How does a small protein grip a surface where greasy side chains and bare backbone lie among charged groups? This site on GatD, a subunit of the lipid II isoglutaminyl synthase of Staphylococcus aureus, poses that problem: covering the nonpolar parts also takes water away from polar neighbours, which then need new partners.

The target sequence is MHELTIYHFMSDKLNLYSDIGNIIALRQRAKKRNIKVNVVEINETEGITFDECDIFFIGGGSDREQALATKELSKIKTPLKEAIEDGMPGLTICGGYQFLGKKYITPDGTELEGLGILDFYTESKTNRLTGDIVIESDTFGTIVGFENHGGRTYHDFGTLGHVTFGYGNNDEDKKEGIHYKNLLGTYLHGPILPKNYEITDYLLEKACERKGIPFEPKEIDNEAEIQAKQVLIDRANRQKKSR

The starting minibinder, 63 residues long, is SEERKEAVKFVKALLSILKDEGVSKEEVLKLAEEIVDSVPDFNVYSLKGVKAIEEKVEISESR

Folding the sequences together gives this model.
Amino acid sequence: MHELTIYHFMSDKLNLYSDIGNIIALRQRAKKRNIKVNVVEINETEGITFDECDIFFIGGGSDREQALATKELSKIKTPLKEAIEDGMPGLTICGGYQFLGKKYITPDGTELEGLGILDFYTESKTNRLTGDIVIESDTFGTIVGFENHGGRTYHDFGTLGHVTFGYGNNDEDKKEGIHYKNLLGTYLHGPILPKNYEITDYLLEKACERKGIPFEPKEIDNEAEIQAKQVLIDRANRQKKSR
Amino acid sequence: SEERKEAVKFVKALLSILKDEGVSKEEVLKLAEEIVDSVPDFNVYSLKGVKAIEEKVEISESR
């Protein structure tokens, strides 16, 4: 049986509750292809390399939790940047997405240094961008979820797609997330992967390609995933009409 | 209420994805109703809502 290893960074600081659904989705869709997923939680990063990592995951948390996680992750900035540049698949959520950039500007104008792995920045405001979100993606189809973030992110990299309902990266350009090589970053919670199975399969496929193991095109029943998407699409459409 | 019905429908679908086979659709629906009703002002977009769903998935997985 083929195996993949997921490094789950900072699970002790970056809100465990939003992570298990993404991990379960990865494990279940790999299992449907006879691939075992091993999850390694990494909360102390000193000396960690990516030699045994096939996919990495970094969640989000409170501002305090993000600051602590940034300090810890800074210890592996170089190997993390090298892994991203080499095409390692990764998923980064909210604060986990934000701190890959150069800086984070708080509502009072204070500049907090990010990891500086990618050339982008986030400005936070006290009014939060909250609600259902629907994105149309050439790569992933319709993406659905919810958002709740003070941060507005600005970059010129690829994105997950264009926002047809909700806000996305900022309330200006109608784009959401970042897609750089095989790195994905997003503001979507909920969790994102269970109902957006195309993203889940993308991460697994890229990991398999890099490891040299087959990723079988299996006929998989997606009825539950499609229904979960449709509930959110219908909910978003009703919110449009009530406005 | 329509908001409760929507929340139950969403939680039911999400539980069907997160809980592997072996749980009936009737049991998933009952569990979704319990989750939605157990959280004051339930909102799947809040940490409380997400936590309530994940706890039910983890309890079932640990059996």

All structures and binding effects here are computed, and only experiments could confirm them. Mutations are always in the binder, and each mutant is compared with the parent, the best design so far.

What does F10Y/L14M/Y45N/L47P do to a starting design with no reliable placement, and thus no contacts to read? It ranks about the same. With changes in helix 1, a loop and helix 3, the binder still cannot be placed, and the start remains the parent.

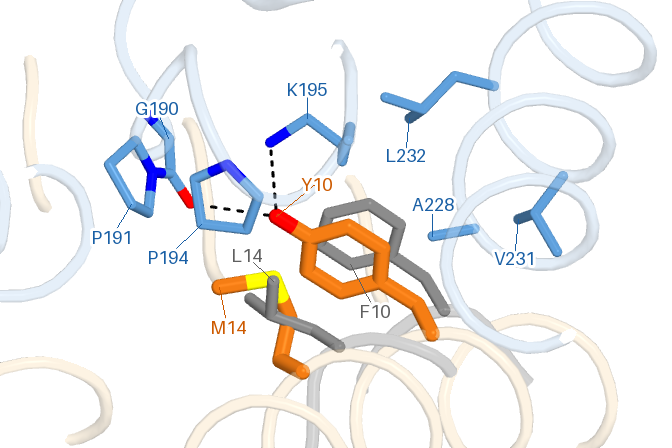
F10Y/L14M near target P194, A228 and L232, with old side chains gray, new ones orange and target residues blue. Only one of the repeated predictions is pictured each time, with dashes for its possible hydrogen bonds; the text follows the consensus of the predictions, so the two can differ.

What about F10Y/L14M/V44P/Y45N, from the same unplaced start? This mutant ranks far better and becomes the parent. In helix 1, Y10 lies against target A228, V231 and L232, and M14 against target P194. In the loop, N45 hydrogen-bonds to target D132 and the G145 backbone and meets target F146 and L232, while P44 only grazes target R235. Nonpolar packing beside well-aimed hydrogen bonds plausibly defines the pose. The previous mutant differs at both 44 and 47, so no single mutation earns the credit.

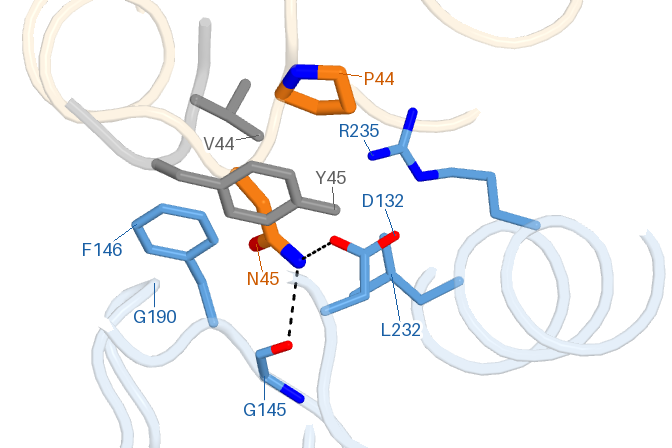
V44P/Y45N with target D132, G145, F146 and R235.

Binder Y10 covers target A228, V231 and L232, I17 and L18 share target P194, and E54 touches target I20. How does Y10L/I17Y/L18V/E54L fare? It ranks far worse, with no dependable pose. Shrinking two packed side chains while enlarging another may spoil the fit of helix 1.

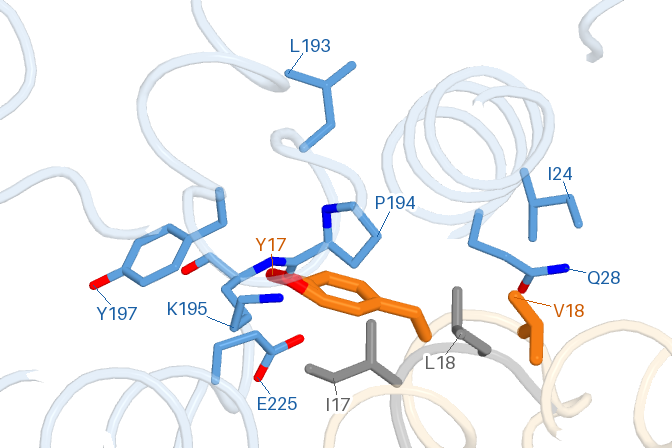
I17Y/L18V with target I24, P194 and E225.

And Y10F/I17R/N45Y/E54K, which revisits three of those positions and replaces the binder's hydrogen-bond partner for target D132? Predicted binding is much weaker, and the placement becomes uncertain. Losing the small amide and bringing a charge toward target P194 are both possible causes.

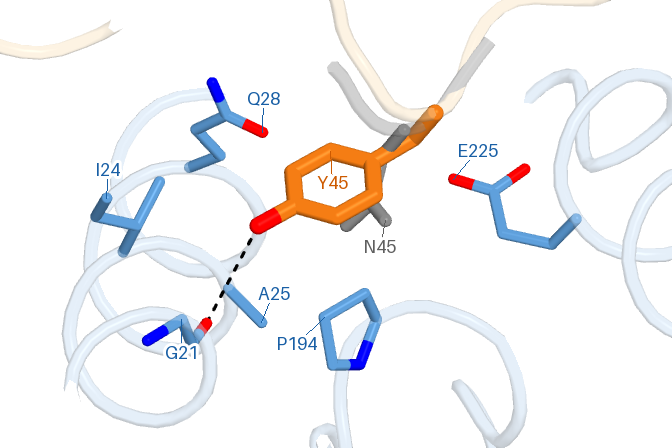
N45Y, with the old binder laid onto the new pose, and target I24, Q28 and P194.

Binder M14 rests on target P194, and L47 on target Y17. What follows from M14Y/L47Y? The mutant ranks far worse and has no trustworthy contacts. Rigid rings may not fit where the more adaptable aliphatic chains sit.

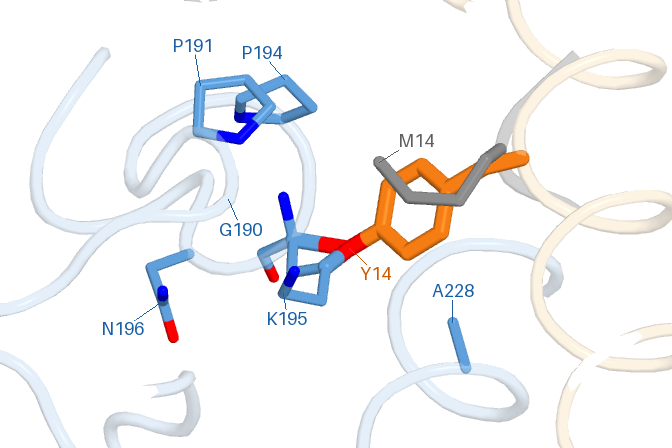
M14Y with target P191, P194 and K195.

What happens with Y10W/S46R, which enlarges the ring over target A228 and charges a loop position with no steady contact? Predicted binding is far weaker, and no clear pose emerges. The indole may be too bulky, or the arginine unwelcome near the target's basic residues.

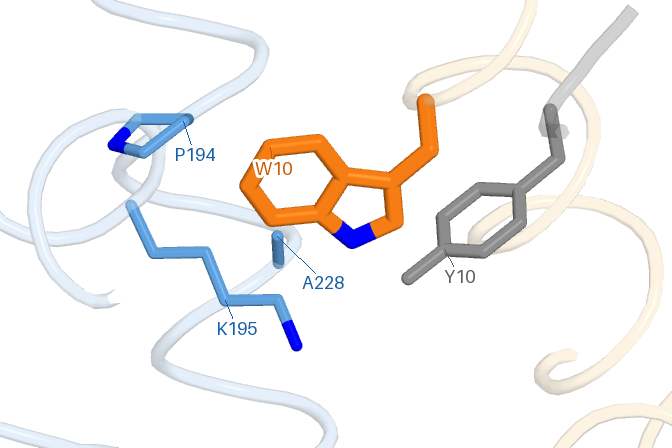
Y10W, with the old binder overlaid on the new pose, and target P194, K195 and A228.

Binder E6 pairs with target R238, A13 nestles against target A224, Q227 and A228, K19 brushes target Q28, and L47 meets target Y17. Where does E6R/A13L/K19N/L47I land? It ranks far worse and cannot be placed with confidence. Charge reversal is a natural suspect, since it would turn a salt bridge into repulsion, but it is not tested alone.

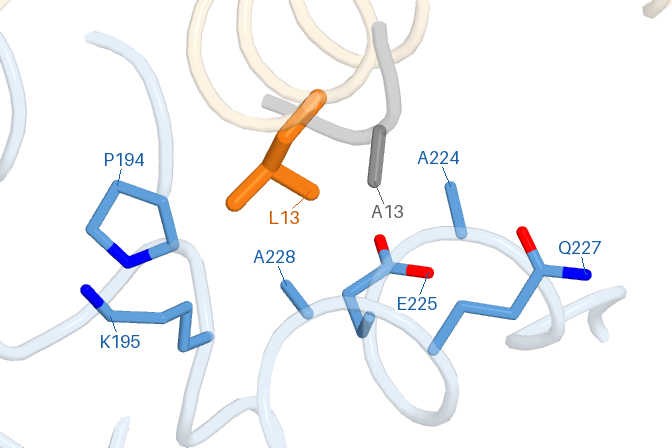
A13L with target A224, Q227 and A228.

How about I17D/E54M, given that I17 lies against target P194, A224 and E225, and E54 against target I20? Predicted binding is much weaker, with the pose unresolved. Aspartate would remove nonpolar cover from the proline and put a negative charge beside a glutamate, both probably costly.

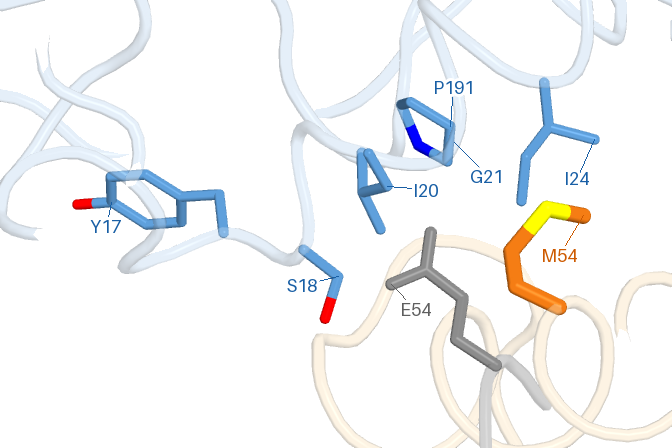
E54M with target S18, I20 and G21.

What does Y10V/V57K do, replacing the ring on target A228, V231 and L232 and a valine that skims target I24? The mutant ranks far worse and has no settled position. Valine probably cannot span what tyrosine covers, and it favors helices less, though the lysine may contribute.

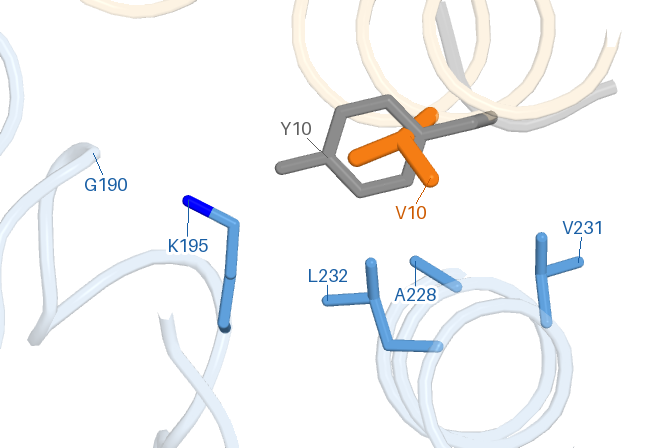
Y10V with target A228, V231 and L232.

Binder K19 grazes target Q28, N43 hydrogen-bonds to target R235, and L47 and E54 touch target Y17 and I20 respectively. What comes of K19L/N43D/L47P/E54L? Predicted binding is far stronger, and all four mutations carry forward. D43 forms a salt bridge with target R235, and L54 spreads over target S18, I20 and G21, while L19 and P47 keep the old partners. Binder D20 and the L18 backbone gain hydrogen bonds to target Q28. Charge pairing and broader nonpolar cover are likely contributors, in unknown shares.

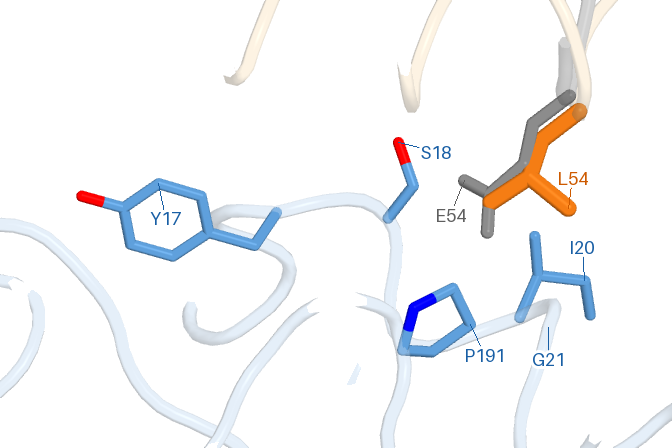
E54L with target S18, I20 and G21.

Binder Y10 now also reaches target K195, and A13 still faces target A224, Q227 and A228. What is the effect of Y10L/A13S? It ranks far worse, leaving no reliable interface to inspect. Removing the ring and placing a hydroxyl against alanines could each loosen helix 1 from the target.

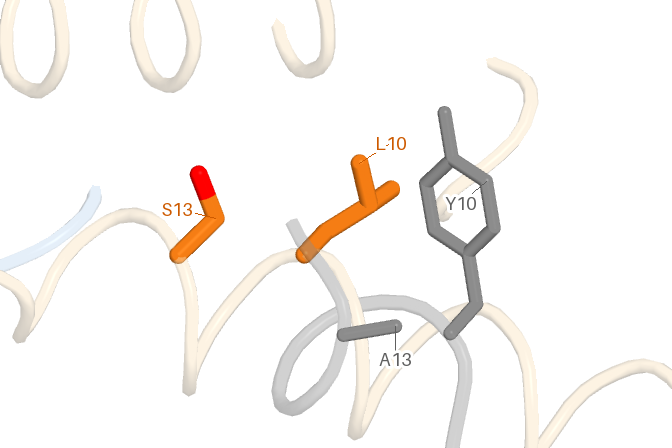
Y10L/A13S, with the old binder laid onto the new pose.

Does one extra carbon matter in V50I, where the valine in helix 3 touches target F146 and G190? Predicted binding is essentially unchanged, and the parent stays. I50 keeps only target G190, and binder A13, L54 and E61 each lose some packing, so the added bulk seems to buy nothing here.

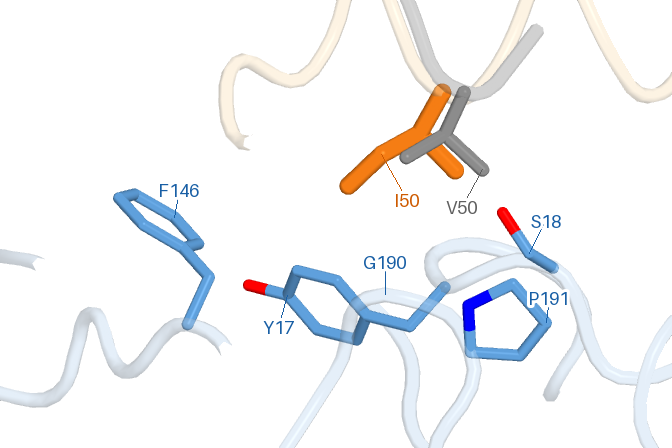
V50I with target F146, G190 and P191.

Binder E21, in a loop, has no steady partner, and E61, late in helix 3, leans on target I24. How does E21P/E61N compare? It ranks better and becomes the parent. P21 settles against target K31, while N61 lightly touches target I24 and Q28. Binder N45 gains a hydrogen bond to target K195, as Y10 loses contact with that lysine. Proline may steady the loop, although the two mutations are not separated.

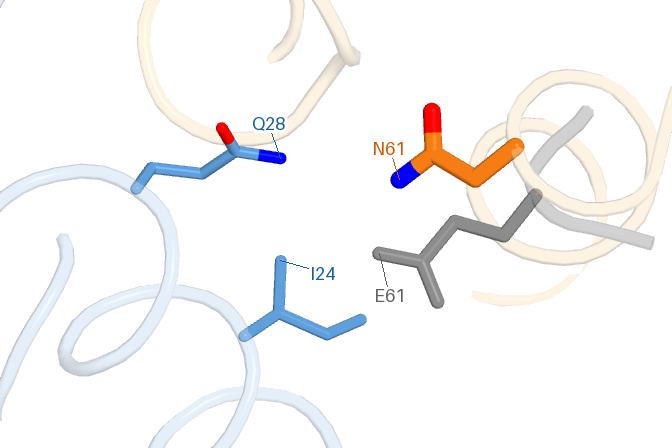
E61N with target I24 and Q28.

What does I17Y/L18V do as a pair, with I17 on target P194, A224 and E225, and L18 on target I24, P194 and Q28? Predicted binding is far weaker. Y17 actually reaches widely, meeting target A25, R29 and Y197 and hydrogen-bonding to target T200 and the L193 backbone. But V18 lacks the backbone hydrogen bond to target Q28, and binder E6, K9 and Y10 all lose packing. The ring may win its contacts by displacing the rest of helix 1.

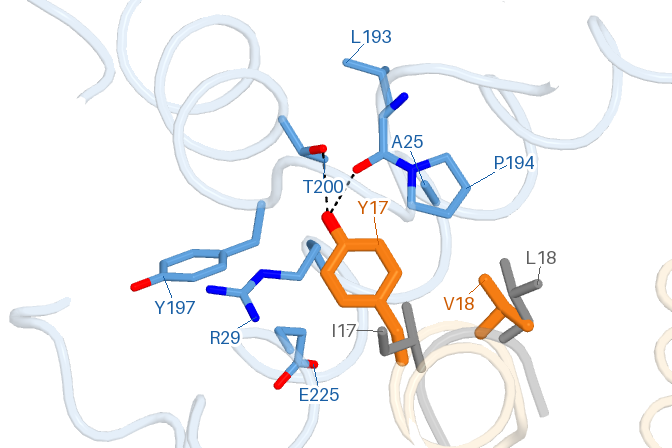
I17Y/L18V with target L193, P194, Y197 and T200.

Binder A13 faces target A224, Q227 and A228, L18 meets target I24 and P194, P44 touches target R235, and L54 covers target G21. What would you expect of A13W/L18Q/P44V/L54Y? It ranks about level with the parent and is not kept. W13 adds target E223, Q18 retains the backbone bond to target Q28, and Y54 adds target S18 and P191. V44 makes only glancing contact, and binder K9, P21 and V50 lose packing, so gains and losses may cancel.

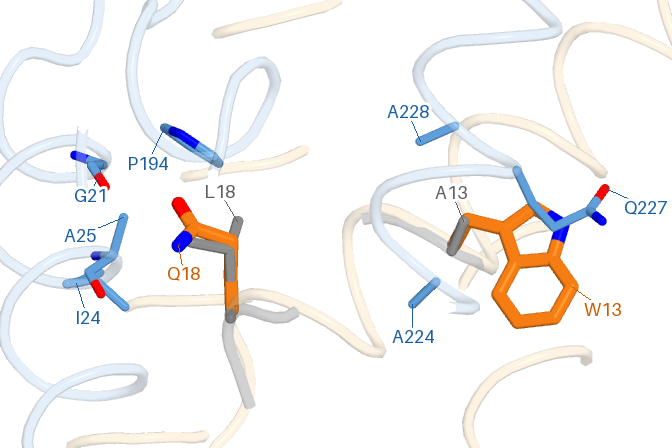
A13W/L18Q with target I24, P194, A224 and Q227.

And A13Y/P21Q/V57Y/E58M, changing that same alanine along with residues that touch target K31, I24 (faintly) and I20, respectively? This mutant ranks far worse, without a credible pose. Since tryptophan can be accommodated at 13, bulk there is an incomplete explanation, and the cause stays open.

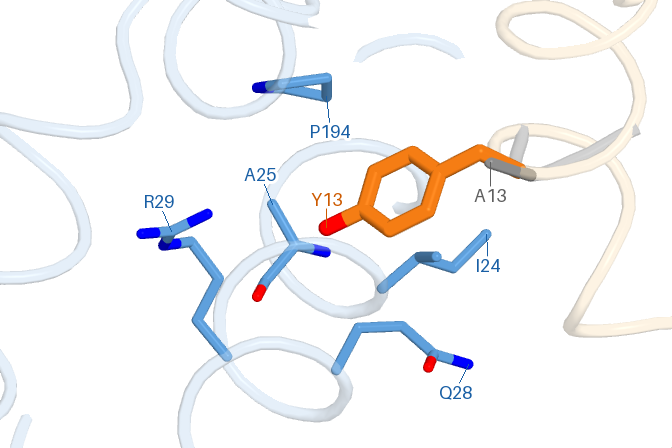
A13Y, with the old binder overlaid on the new pose, and target I24, Q28 and P194.

What does V50I do in the present parent, where the valine touches only target G190? Predicted binding is slightly stronger, and the mutation is kept. I50 has the same partner, but elsewhere Y10 regains target K195, L18 reaches target A25, and N45 trades its hydrogen bond with target K195 for one to the target G145 backbone. Given its earlier neutral result, isoleucine probably causes a small resettling that depends on the surrounding sequence.

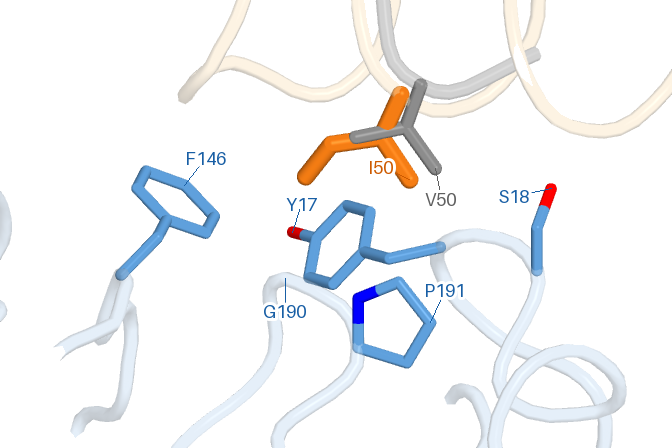
V50I with target Y17, F146 and G190.

Binder Y10 spans target K195, A228, V231 and L232, while N45 hydrogen-bonds to target D132 and G145. Where does Y10L/N45Y fall? It ranks worse. L10 reaches only target A228 and L232, and Y45 lies on target L232 and R235 without the hydrogen bonds. Binder D43 also loses its salt bridge, suggesting that the larger side chain disturbs the loop's polar network.

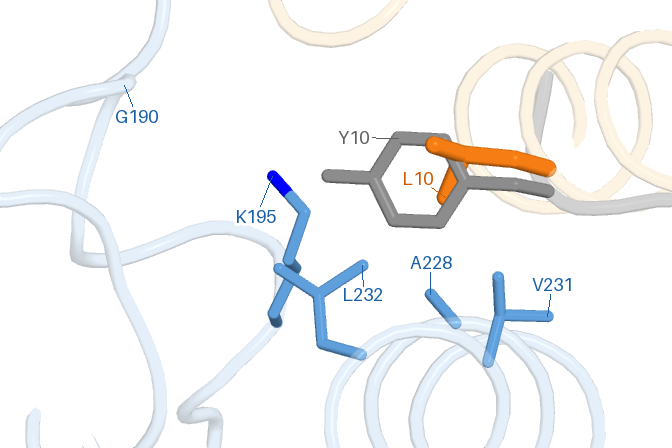
Y10L with target K195, A228, V231 and L232.

Binder E6 pairs with target R238, Y10 and A13 flank target A228, and K51 brushes target S18. How does E6Q/Y10I/A13M/K51R turn out? Predicted binding is much weaker. Q6 has no salt bridge, and I10 keeps only target V231 and L232. M13 retains the alanine's partners and R51 remains peripheral, so the lost charge and ring seem the likelier causes.

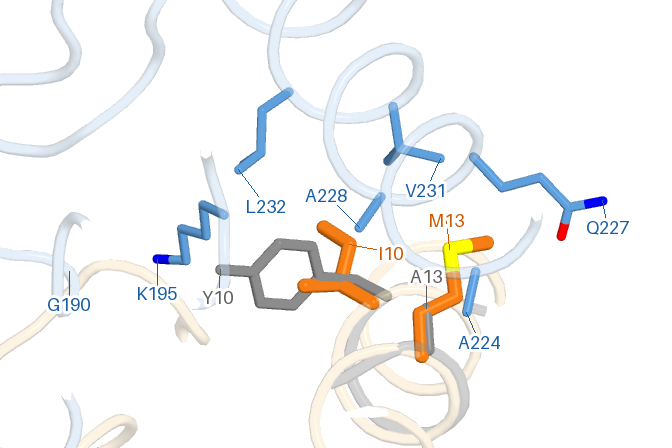
Y10I/A13M with target A224, A228, V231 and L232.

The best design overall carries F10Y/L14M/K19L/E21P/N43D/V44P/Y45N/L47P/V50I/E54L/E61N. It ranks far better than the start and has a confidently predicted interface.

Its sequence is SEERKEAVKYVKAMLSILLDPGVSKEEVLKLAEEIVDSVPDFDPNSPKGIKAILEKVEISNSR

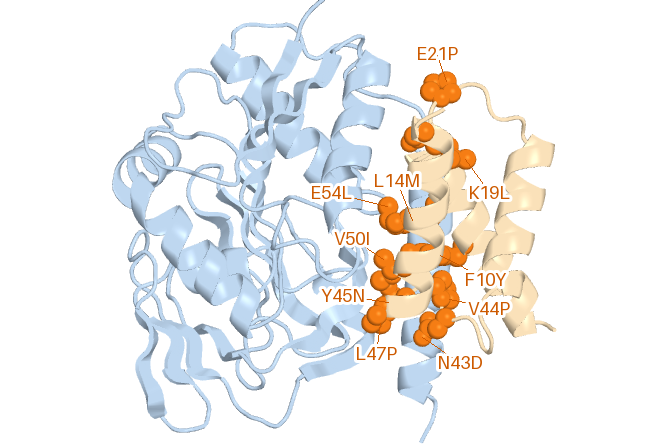
The final complex, with the target pale blue, the binder pale orange and side chains that differ from the start as orange spheres.

What, then, does GatD want from a binder? The predictions favor a largely nonpolar face on helix 1, with tyrosine at 10 across target K195, A228, V231 and L232, and aliphatic M14, I17 and L18 around target P194. On helix 3, they favor P47 against target Y17 and F146, isoleucine (narrowly) at 50 over target G190, and leucine at 54 beside target S18 and G21.

Around this core, the favored design matches polar groups: binder E6, D20 and D43 pair with target R238, K31 and R235 respectively, P21 also rests on target K31, and N45 hydrogen-bonds to target D132 and G145. The predictions argue against replacing Y10, putting a charge or ring at 17, placing tyrosine at 45 or removing the acid at 6. Most of these preferences come from mutations made together, so they are firmer as a pattern than at any single position.